# Minibinder variants against a glycerol-3-phosphate responsive antiterminator

The target is the glycerol-3-phosphate responsive antiterminator from Eubacteriales.

Target sequence: MKTFKAYPVIAAVRTPENFRQALDSKVRVLFMVGGDYFKAENLIKEFKEQNGLVFLHMDLIEGIGRDIGGIRHAVERTGIDGVISTKSHILKLAAKENLITVHRIFLMDNQALESGINLFKASKPDIIELTPGLIPRIVRKVSNEFEQPVITSGLVSKPSDVKTMIQAGAMNIVCSCEALWNL

Starting binder sequence: GEERYAALKDMAYDPQERLRKNGDARRAEFREEFKAAYRQRFGPDSWSDADLDAIFESMANQFQ

Here is the predicted structure of the unmutated complex.
């Protein structure tokens, strides 16, 4: 958790160019949220060499299996630190490999929130990710209910968005807005 | 999940653009229009009135 607290924004990247921008920025934690895994392998290694943490969104990336073989391959080749998924079974596989697990849910209505809370109790992730992070009351509610850190993502483009969600109880804000990678 | 979130990004109503073009004088009108659009897309009981206000304010205050 020390590296997460070194900078409040996590870079969400999809392309090699996004990766290179993150390498040249203040971010210390990177989420690969799309793109071809194999095209990113060397960039992942490079970010790790800068003492950064790298997470793979297993639901969204291409090129490796969404199974134990794919997870083990990424660990062996690049030394990734964790995975993000909306699916409990993927997180269970990652936990067996001693990876940090991020359970992401989409909060489009109250029913999704209630279902997500029950999923977190069952999956017991290391980190809870809320998408979108637009309602400070909800971030506070989840942060107060769980011992695990909460992060938010989605529709973030200004420094004040980051400040608001940190004050609501989020540990970090995930965004693809490169302007926020160098506040 | 993901498709519903993508639908939020694709809604025809953009709070930032409306306020940028028209100034703050019509903020309350645009808030109610946004909330109506949100309820139409995601259901009348998706979020409380206050939570929808918070979504509008978060989206309206994002400038690029």
């Amino acid at each position: 958790m020390k590296t997460f607290k070194a900078y409040p924004v996590i870079a969400a990247v999809r392309t090699p160019e996004n990766f290179r921008q993150a390498l040249d920025s203040k971010v210390r934690v990177l989420f690969m949220v799309g793109g071809d895994y194999f095209k990113a392998e060397n960039l992942i290694k490079e970010f790790k060499e800068q003492n950064g943490l790298v997470f793979l969104h297993m639901d969204l990336i291409e090129g490796i299996g969404r199974d134990i073989g794919g997870i083990r391959h990424a660990v062996e080749r690049t030394g990734i630190d964790g995975v993000i998924s909306t699916k409990s079974h993927i997180l269970k596989l990652a936990a067996k490999e001693n990876l940090i697990t991020v359970h992401r849910i989409f909060l489009m209505d109250n029913q999704a929130l209630e279902s997500g809370i029950n999923l977190f109790k069952a999956s017991k992730p290391d980190i809870i990710e809320l998408t979108p992070g637009l309602i400070p009351r909800i971030v506070r509610k989840v942060s107060n209910e769980f011992e695990q850190p909460v992060i938010t993502s989605g529709l973030v483009s200004k420094p004040s968005d980051v400040k608001t969600m940190i004050q609501a109880g989020a540990m970090n804000i995930v965004c693809s807005c490169e302007a926020l990678w160098n506040l | 999940g993901e498709e519903r979130y993508a639908a939020l990004k694709d809604m025809a109503y953009d709070p930032q653009e409306r306020l940028r073009k028209n100034g703050d004088a019509r903020r309350a009108e645009f808030r109610e229009e946004f909330k109506a659009a949100y309820r139409q897309r995601f259901g009348p009981d998706s979020w409380s009135d206050a939570d929808l206000d918070a979504i509008f304010e978060s989206m309206a205050n994002q400038f690029q």

Every structure and every effect on binding described here comes from computational prediction, not from measurement.

## Helix 3 and the loop before it

Would Gln62Glu in the starting binder disrupt binding to the target?

Prediction: Yes, binding is predicted to suffer, so the starting design remains the parent. Gln62, in the binder's helix 3, hydrogen-bonds to the backbone of target Leu155 and rests against that residue and Asp161. With glutamate, the binder cannot be placed reliably. The two side chains are similar in shape, so a negative charge beside target Asp161 is a plausible cause.

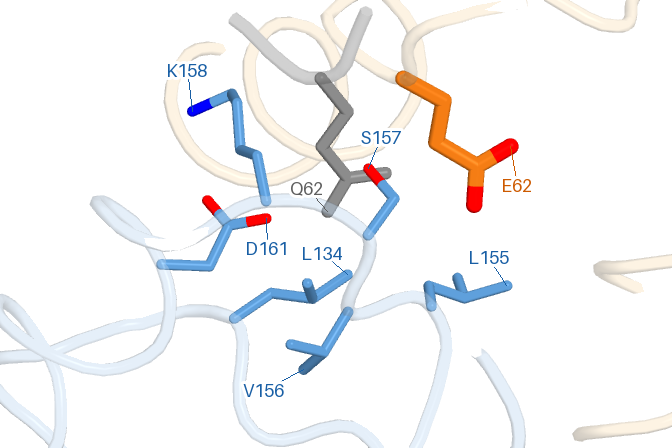
Gln62Glu with target Leu155, Ser157 and Asp161, showing the old side chain in gray, the new one in orange and target residues in blue. Each close-up shows one of several predicted models, with close polar atoms joined by dashes; some don't hold up in repeat predictions, and the text doesn't count them.

Does Ser46His+Trp47His disrupt the binder's association with the target?

Prediction: Yes, modelled association weakens, and the parent stays. In the binder's loop, Ser46 pairs its backbone with that of target Asn110. Trp47 nestles among target residues including Leu107, Met108, Leu113, Ile135 and Ile138, and hydrogen-bonds to the Met108 backbone. The variant has no dependable bound structure. Histidine is probably too small and polar to replace tryptophan here, although the two mutations cannot be separated.

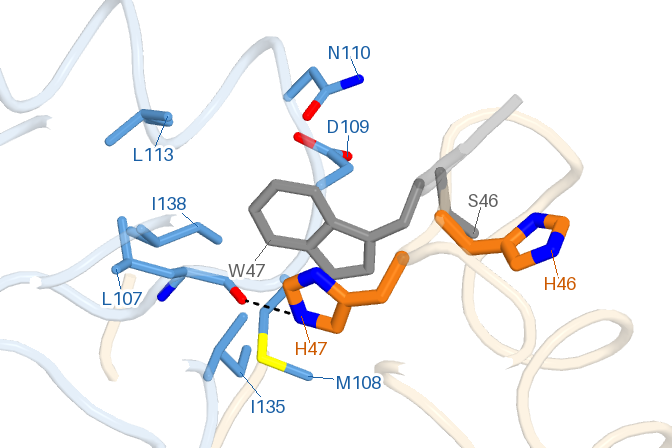
Ser46His+Trp47His with target Leu107, Met108, Asn110, Leu113, Ile135 and Ile138.

Would the Ile55Leu variant bind the target less well than the parent?

Prediction: No, it is expected to bind better, and it becomes the parent. Either side chain at this helix 3 position lies against target Leu134 and Ile135, while binder Met59 loses its contact with Leu134 in the variant. Leucine branches farther from the backbone and generally favors helices, which may improve the fit. The contacts alone do not explain the gain.

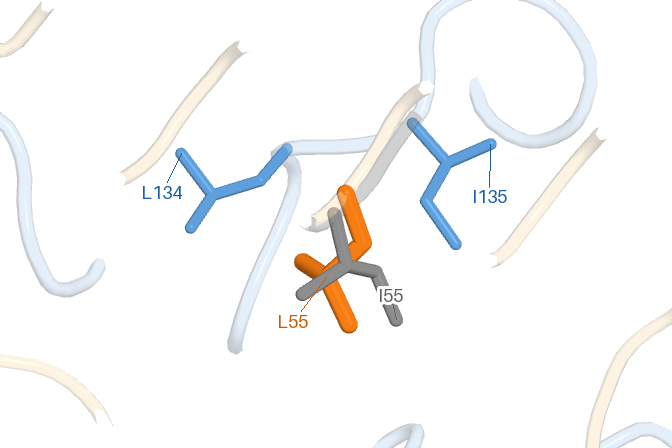
Ile55Leu with target Leu134 and Ile135.

## Polar contacts along the binding face

What is the best estimate: does Tyr5Phe+Asp51Leu strengthen, weaken or preserve binding?

Prediction: It weakens binding greatly, by this estimate, and is not kept. In the binder's helix 1, Phe5 retains the tyrosine's contacts with target Phe106, Met108, Thr131, Pro132 and Leu155, and adds Gly154. In helix 3, Leu51 touches target Ile135, Arg137 and Ile138, but cannot form the salt bridge that Asp51 makes with Arg137. Binder Gln62 gains a hydrogen bond to target Asp161. The lost charge, the lost hydroxyl or both may outweigh these additions.

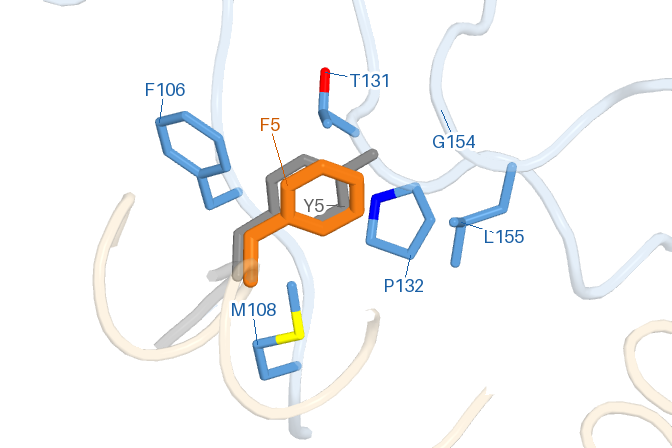
Tyr5Phe with target Phe106, Met108, Pro132, Gly154 and Leu155.

Does Asp51Glu+Gln62Arg do anything to binding at all?

Prediction: Yes, it sharply weakens predicted binding, and the parent stays. In the parent, Asp51 pairs with target Arg137, and Gln62 hydrogen-bonds to target Leu155 and Ser157. Glutamate keeps the charge at position 51 but holds it farther out, while arginine adds length and positive charge at 62. Either could strain the fit, but the variant's placement is too uncertain to tell.

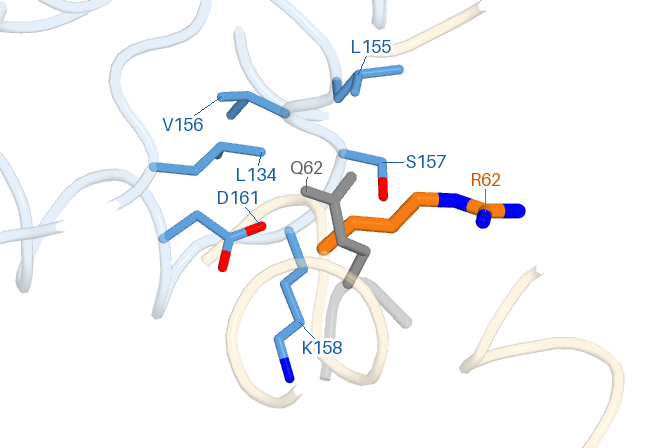
Gln62Arg, with the variant laid onto the parent's pose, beside target Leu155, Ser157, Lys158 and Asp161.

Would Trp47Met disrupt binding to the target?

Prediction: Yes, severe disruption is predicted, and tryptophan is retained. This mutation alone leaves the binder without a reliable position on the target. Methionine is hydrophobic, but lacks both the broad ring that lies among target Leu107, Leu113, Ile135 and Ile138 and a side-chain donor for the Met108 backbone. The site appears to need more than a nonpolar side chain.

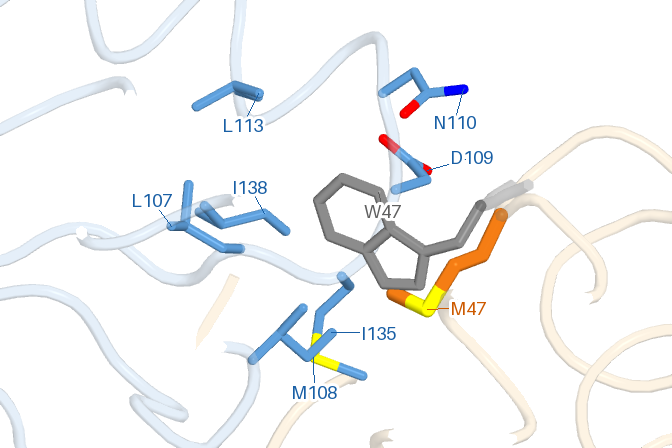
Trp47Met with target Leu107, Met108, Leu113, Ile135 and Ile138.

## Helix 1 and the chain ends

Does Pro15Phe disrupt the binder's association with the target?

Prediction: No, modelled association is promoted, and Pro15Phe joins Ile55Leu in the parent. Neither residue at position 15 makes lasting contact with the target, but binder Ala12 now meets target Leu155. Proline lacks the backbone NH used in helical hydrogen bonding, so replacing it may help indirectly by making helix 1 more regular.

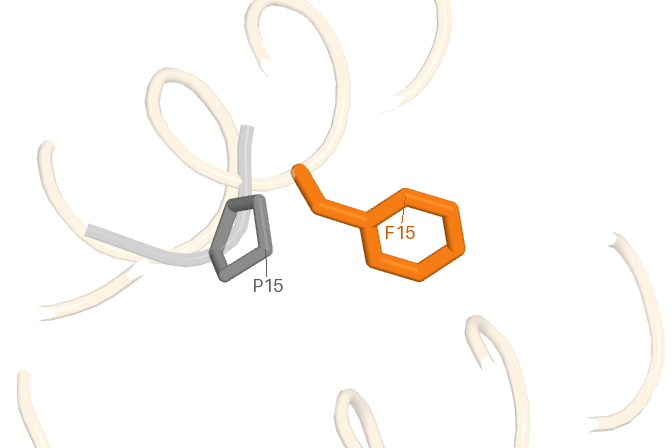
Pro15Phe, with no target residue near enough to be drawn.

Would the Gly1Phe+Gln64Asp variant bind the target less well than the parent?

Prediction: Yes, it is expected to bind less well, and neither mutation is kept. Binder Phe1 rests against target Phe106, which glycine only grazes. At the other end, both Gln64 and Asp64 merely brush target Lys158. These contacts do not explain the decline, but they show that added aromatic contact need not improve a design.

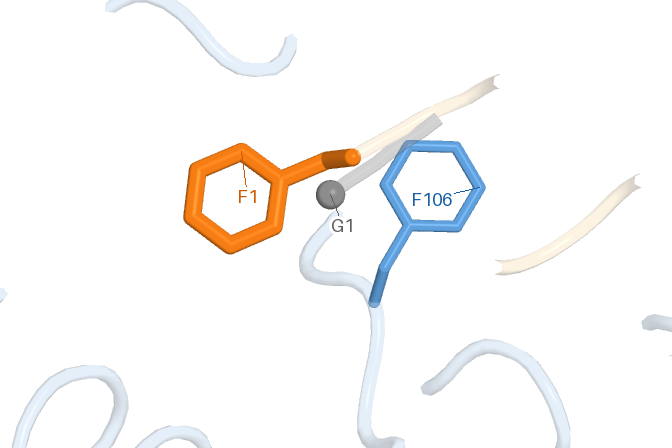
Gly1Phe with target Phe106.

## The hydrophobic center and its flanks

Is Leu55Tyr estimated to strengthen, weaken or preserve binding?

Prediction: It greatly weakens computed binding, so Leu55 stays. Tyrosine keeps the contacts with target Leu134 and Ile135 and extends to Pro132 and Leu155. Meanwhile, binder Leu8 loses its own contact with Leu155. The larger ring seems to intrude on space used by helix 1.

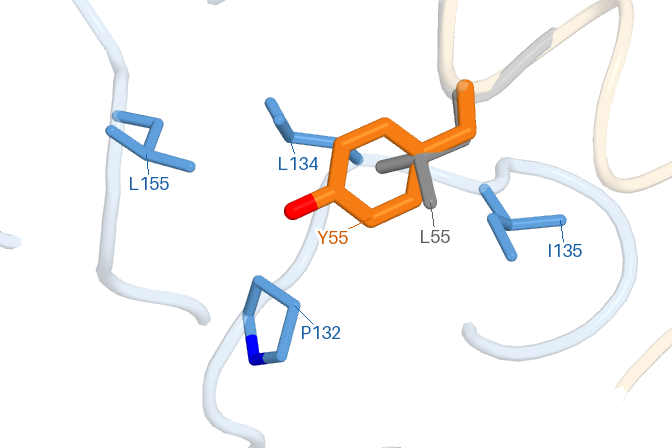
Leu55Tyr with target Pro132, Leu134, Ile135 and Leu155.

Does Phe42Pro+Asn61Ile have any effect on binding?

Prediction: Yes, predicted binding is far weaker, and the pair is dropped. In the parent, Phe42 of helix 2 leans on target Met108, and the backbone of Asn61 in helix 3 hydrogen-bonds to target Lys158. The variant yields no trustworthy complex. Proline removes an aromatic surface and may distort helix 2, while isoleucine puts a nonpolar group near a charged target residue. Either could contribute.

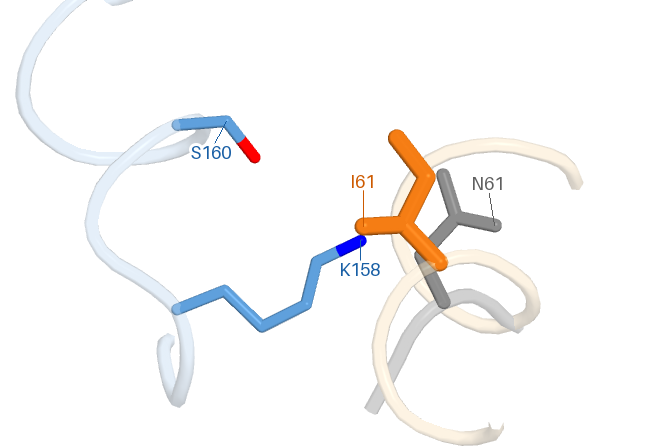
Asn61Ile, with the variant laid onto the parent's pose, beside target Lys158 and Ser160.

Would Leu55Trp disrupt binding to the target?

Prediction: Yes, modelled binding is badly disrupted, and leucine again stays. Tryptophan touches target Leu134 and Leu155 but leaves Ile135. Binder Tyr5 loses contact with target Met108, and binder Ser58 loses both its packing and its hydrogen bond with target Leu134. Together with the tyrosine variant, this suggests that large rings at position 55 displace other parts of the interface.

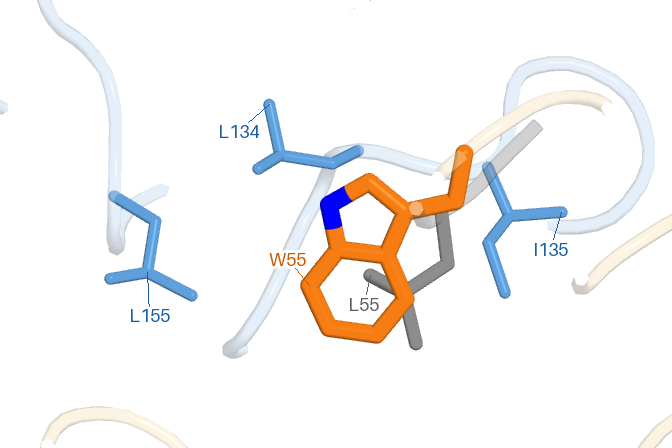
Leu55Trp with target Leu134, Ile135 and Leu155.

Does Arg4Lys+Tyr38Thr disrupt the binder's association with the target?

Prediction: Yes, association is predicted to fall steeply, and the parent is unchanged. Binder Arg4, in helix 1, lies against target Met108 and forms a salt bridge with Asp109. Binder Tyr38, in helix 2, hydrogen-bonds to the Met108 backbone. Lysine keeps the charge without arginine's flat end group, and threonine probably cannot reach as far as tyrosine. With no reliable structure for the variant and both changed together, the loss cannot be assigned to one.

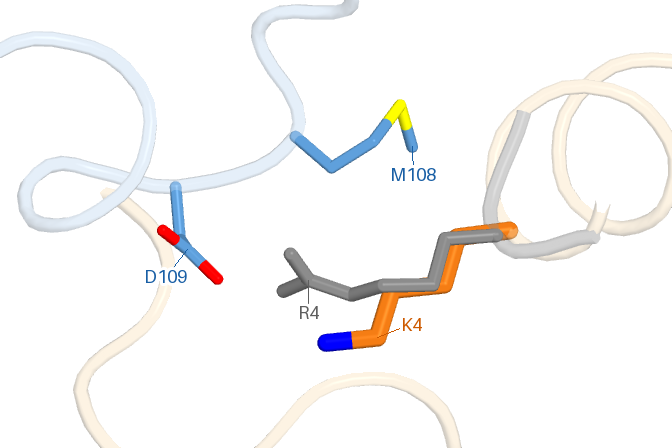
Arg4Lys with target Met108 and Asp109.

Would the Glu2Asp+Leu8Phe variant bind the target less well than the parent?

Prediction: No, better binding is predicted, and both mutations are carried forward. Asp2, in the binder's opening loop, touches target Phe106 as glutamate does. Phe8, in helix 1, keeps leucine's contacts with target Met108, Pro132 and Leu155 and also reaches Leu134. Elsewhere, binder Tyr38 settles against Met108, binder Gln62 gains a hydrogen bond to the target's Ser157 backbone, and binder Ala12 leaves Leu155. Fuller coverage of the hydrophobic patch is a plausible explanation, though neither mutation is tested alone.

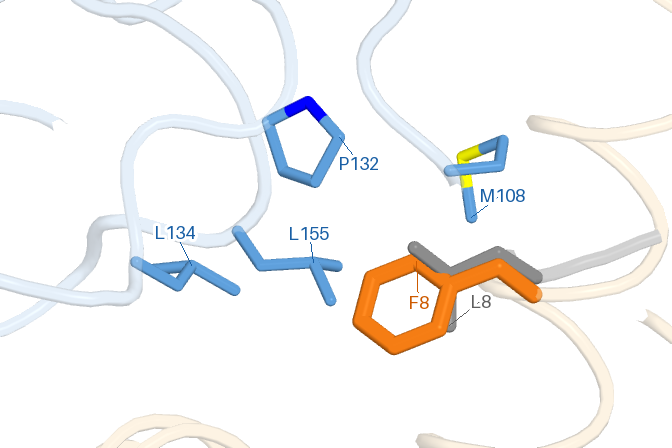
Leu8Phe with target Met108, Pro132, Leu134 and Leu155.

By the best estimate, does Tyr5Ala strengthen, weaken or preserve binding?

Prediction: It weakens computed binding greatly, and Tyr5 is retained. Alanine still touches target Phe106 but cannot reach Met108, Thr131 or Pro132. Binder Gln62 also loses hydrogen bonds to target Ser157 and Asp161. Removing the ring probably leaves a gap and may change how the whole binder sits.

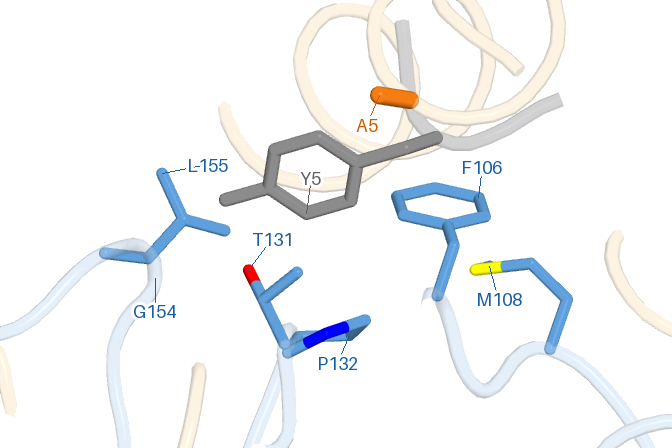
Tyr5Ala with target Phe106, Met108, Thr131 and Pro132.

## The edges at helix 3 and the loop

Does Ser58Met do anything to binding at all?

Prediction: Not really, it is predicted to be about neutral, and the parent keeps serine. Ser58, in helix 3, touches target Leu134 and hydrogen-bonds to its backbone. Methionine gives up that bond but stretches from Leu134 to target Asp161, Thr164 and Met165. Binder Gln62 also loses its bond to the target's Leu155 backbone. Broader packing may roughly offset the lost hydrogen bonds.

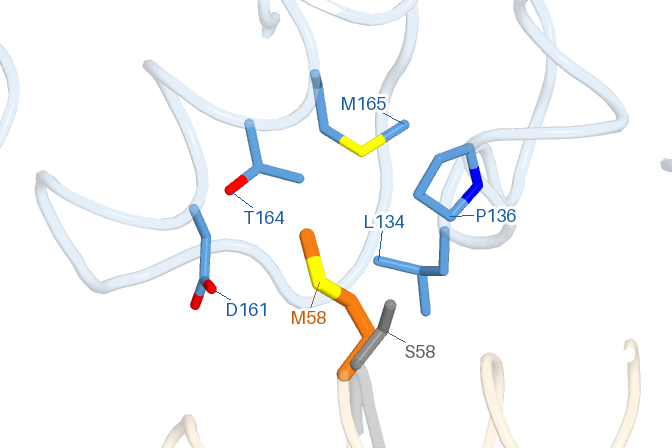
Ser58Met with target Leu134, Asp161, Thr164 and Met165.

Would Trp47Thr+Gln64Asp disrupt binding to the target?

Prediction: Yes, a large loss of binding is expected, and the variant is set aside. No dependable bound arrangement emerges. Threonine is much smaller than binder Trp47, which spans the site from target Leu107 to Ile138. Binder Gln64 bonds to target Lys158 through its backbone, as aspartate could in principle do too. Given Trp47Met, losing tryptophan is the likelier cause, but Gln64Asp may contribute.

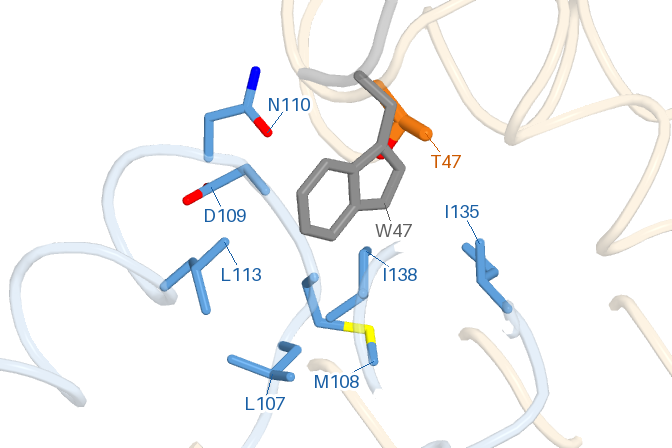
Trp47Thr with target Leu107, Met108, Leu113, Ile135 and Ile138.

Does Ser46Gln+Asn61Ser disrupt the binder's association with the target?

Prediction: Yes, modelled association is strongly disrupted, and the parent stays. Binder Gln46 keeps a backbone hydrogen bond to target Asn110, but loses serine's backbone-to-backbone pairing there and its contact with Asp109. Binder Asp45 takes over that pairing, bringing its negative charge near target Asp109, and binder Trp47 loses its bond to the target's Met108 backbone. Binder Ser61 hydrogen-bonds to target Lys158 and Asp161, which asparagine only skims. A shifted loop may outweigh those gains, though the mutations are not separated.

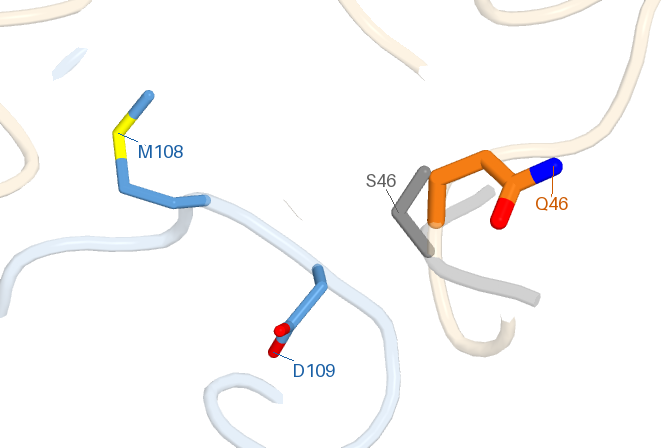
Ser46Gln with target Met108 and Asp109.

Would the Gln62Lys variant bind the target less well than the parent?

Prediction: No, it is expected to bind about as well, and the parent keeps glutamine. Gln62 hydrogen-bonds to target Leu155, Ser157 and Asp161 and touches Val156, whereas lysine only brushes target Lys158. The contacts do not explain why this costs so little. That network appears dispensable, which supports the inference that Gln62Glu suffers from its negative charge.

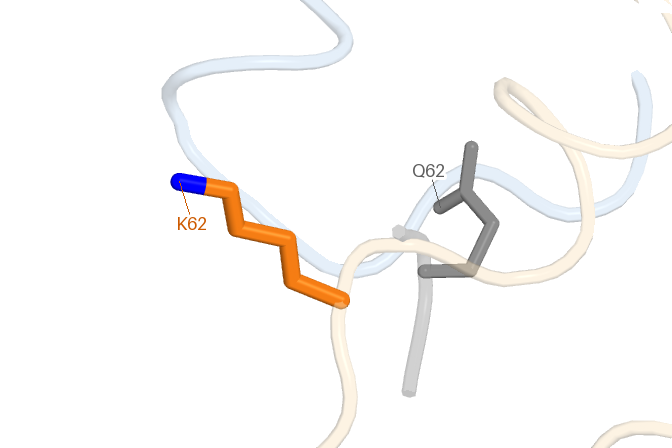
Gln62Lys, with the parent laid onto the variant's pose and no target residue near enough to be drawn.

## The whole interface

The best design carries Glu2Asp+Leu8Phe+Pro15Phe+Ile55Leu. It is predicted to bind far better than the starting design, and its interface is modelled with confidence.

Final binder sequence: GDERYAAFKDMAYDFQERLRKNGDARRAEFREEFKAAYRQRFGPDSWSDADLDALFESMANQFQ

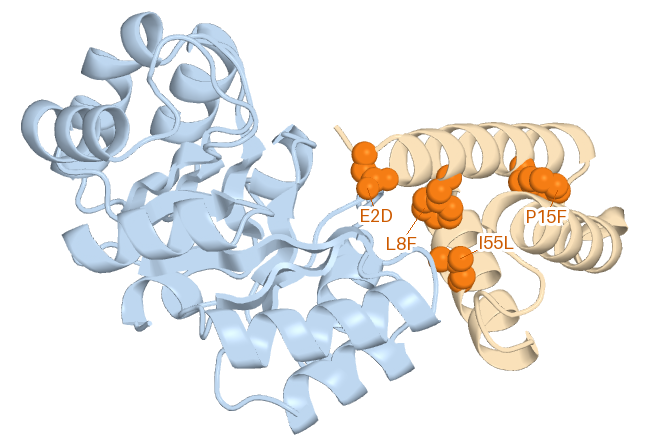
The final complex, with the target in pale blue, the binder in pale orange and side chains that differ from the start as orange spheres.

The predictions favor a binder that covers the target's hydrophobic surface around Met108, Pro132, Leu134, Ile135 and Leu155 with side chains of fitting size. Single mutations give the clearest support to tryptophan at binder position 47, tyrosine over alanine at 5, and leucine at 55. Phenylalanine is favored over proline at 15, probably for the sake of the helix, and Phe8 is favored in combination with Asp2.

Around this center, the favored design pairs binder Arg4 with target Asp109 and binder Asp51 with target Arg137. It also keeps binder Tyr38 and Phe42 against target Met108, and the backbone of binder Ser46 bonded to target Asn110. The evidence for these comes from paired mutations and is less specific. Binder positions 58 and 62 are more forgiving, accepting methionine and lysine respectively.

The predictions argue against smaller replacements for binder Trp47, removal of the ring at 5, large aromatics at 55 and a negative charge at 62. They also caution against proline within the helices, and against new contacts that come at the expense of the existing hydrophobic fit or the loop's backbone pairing.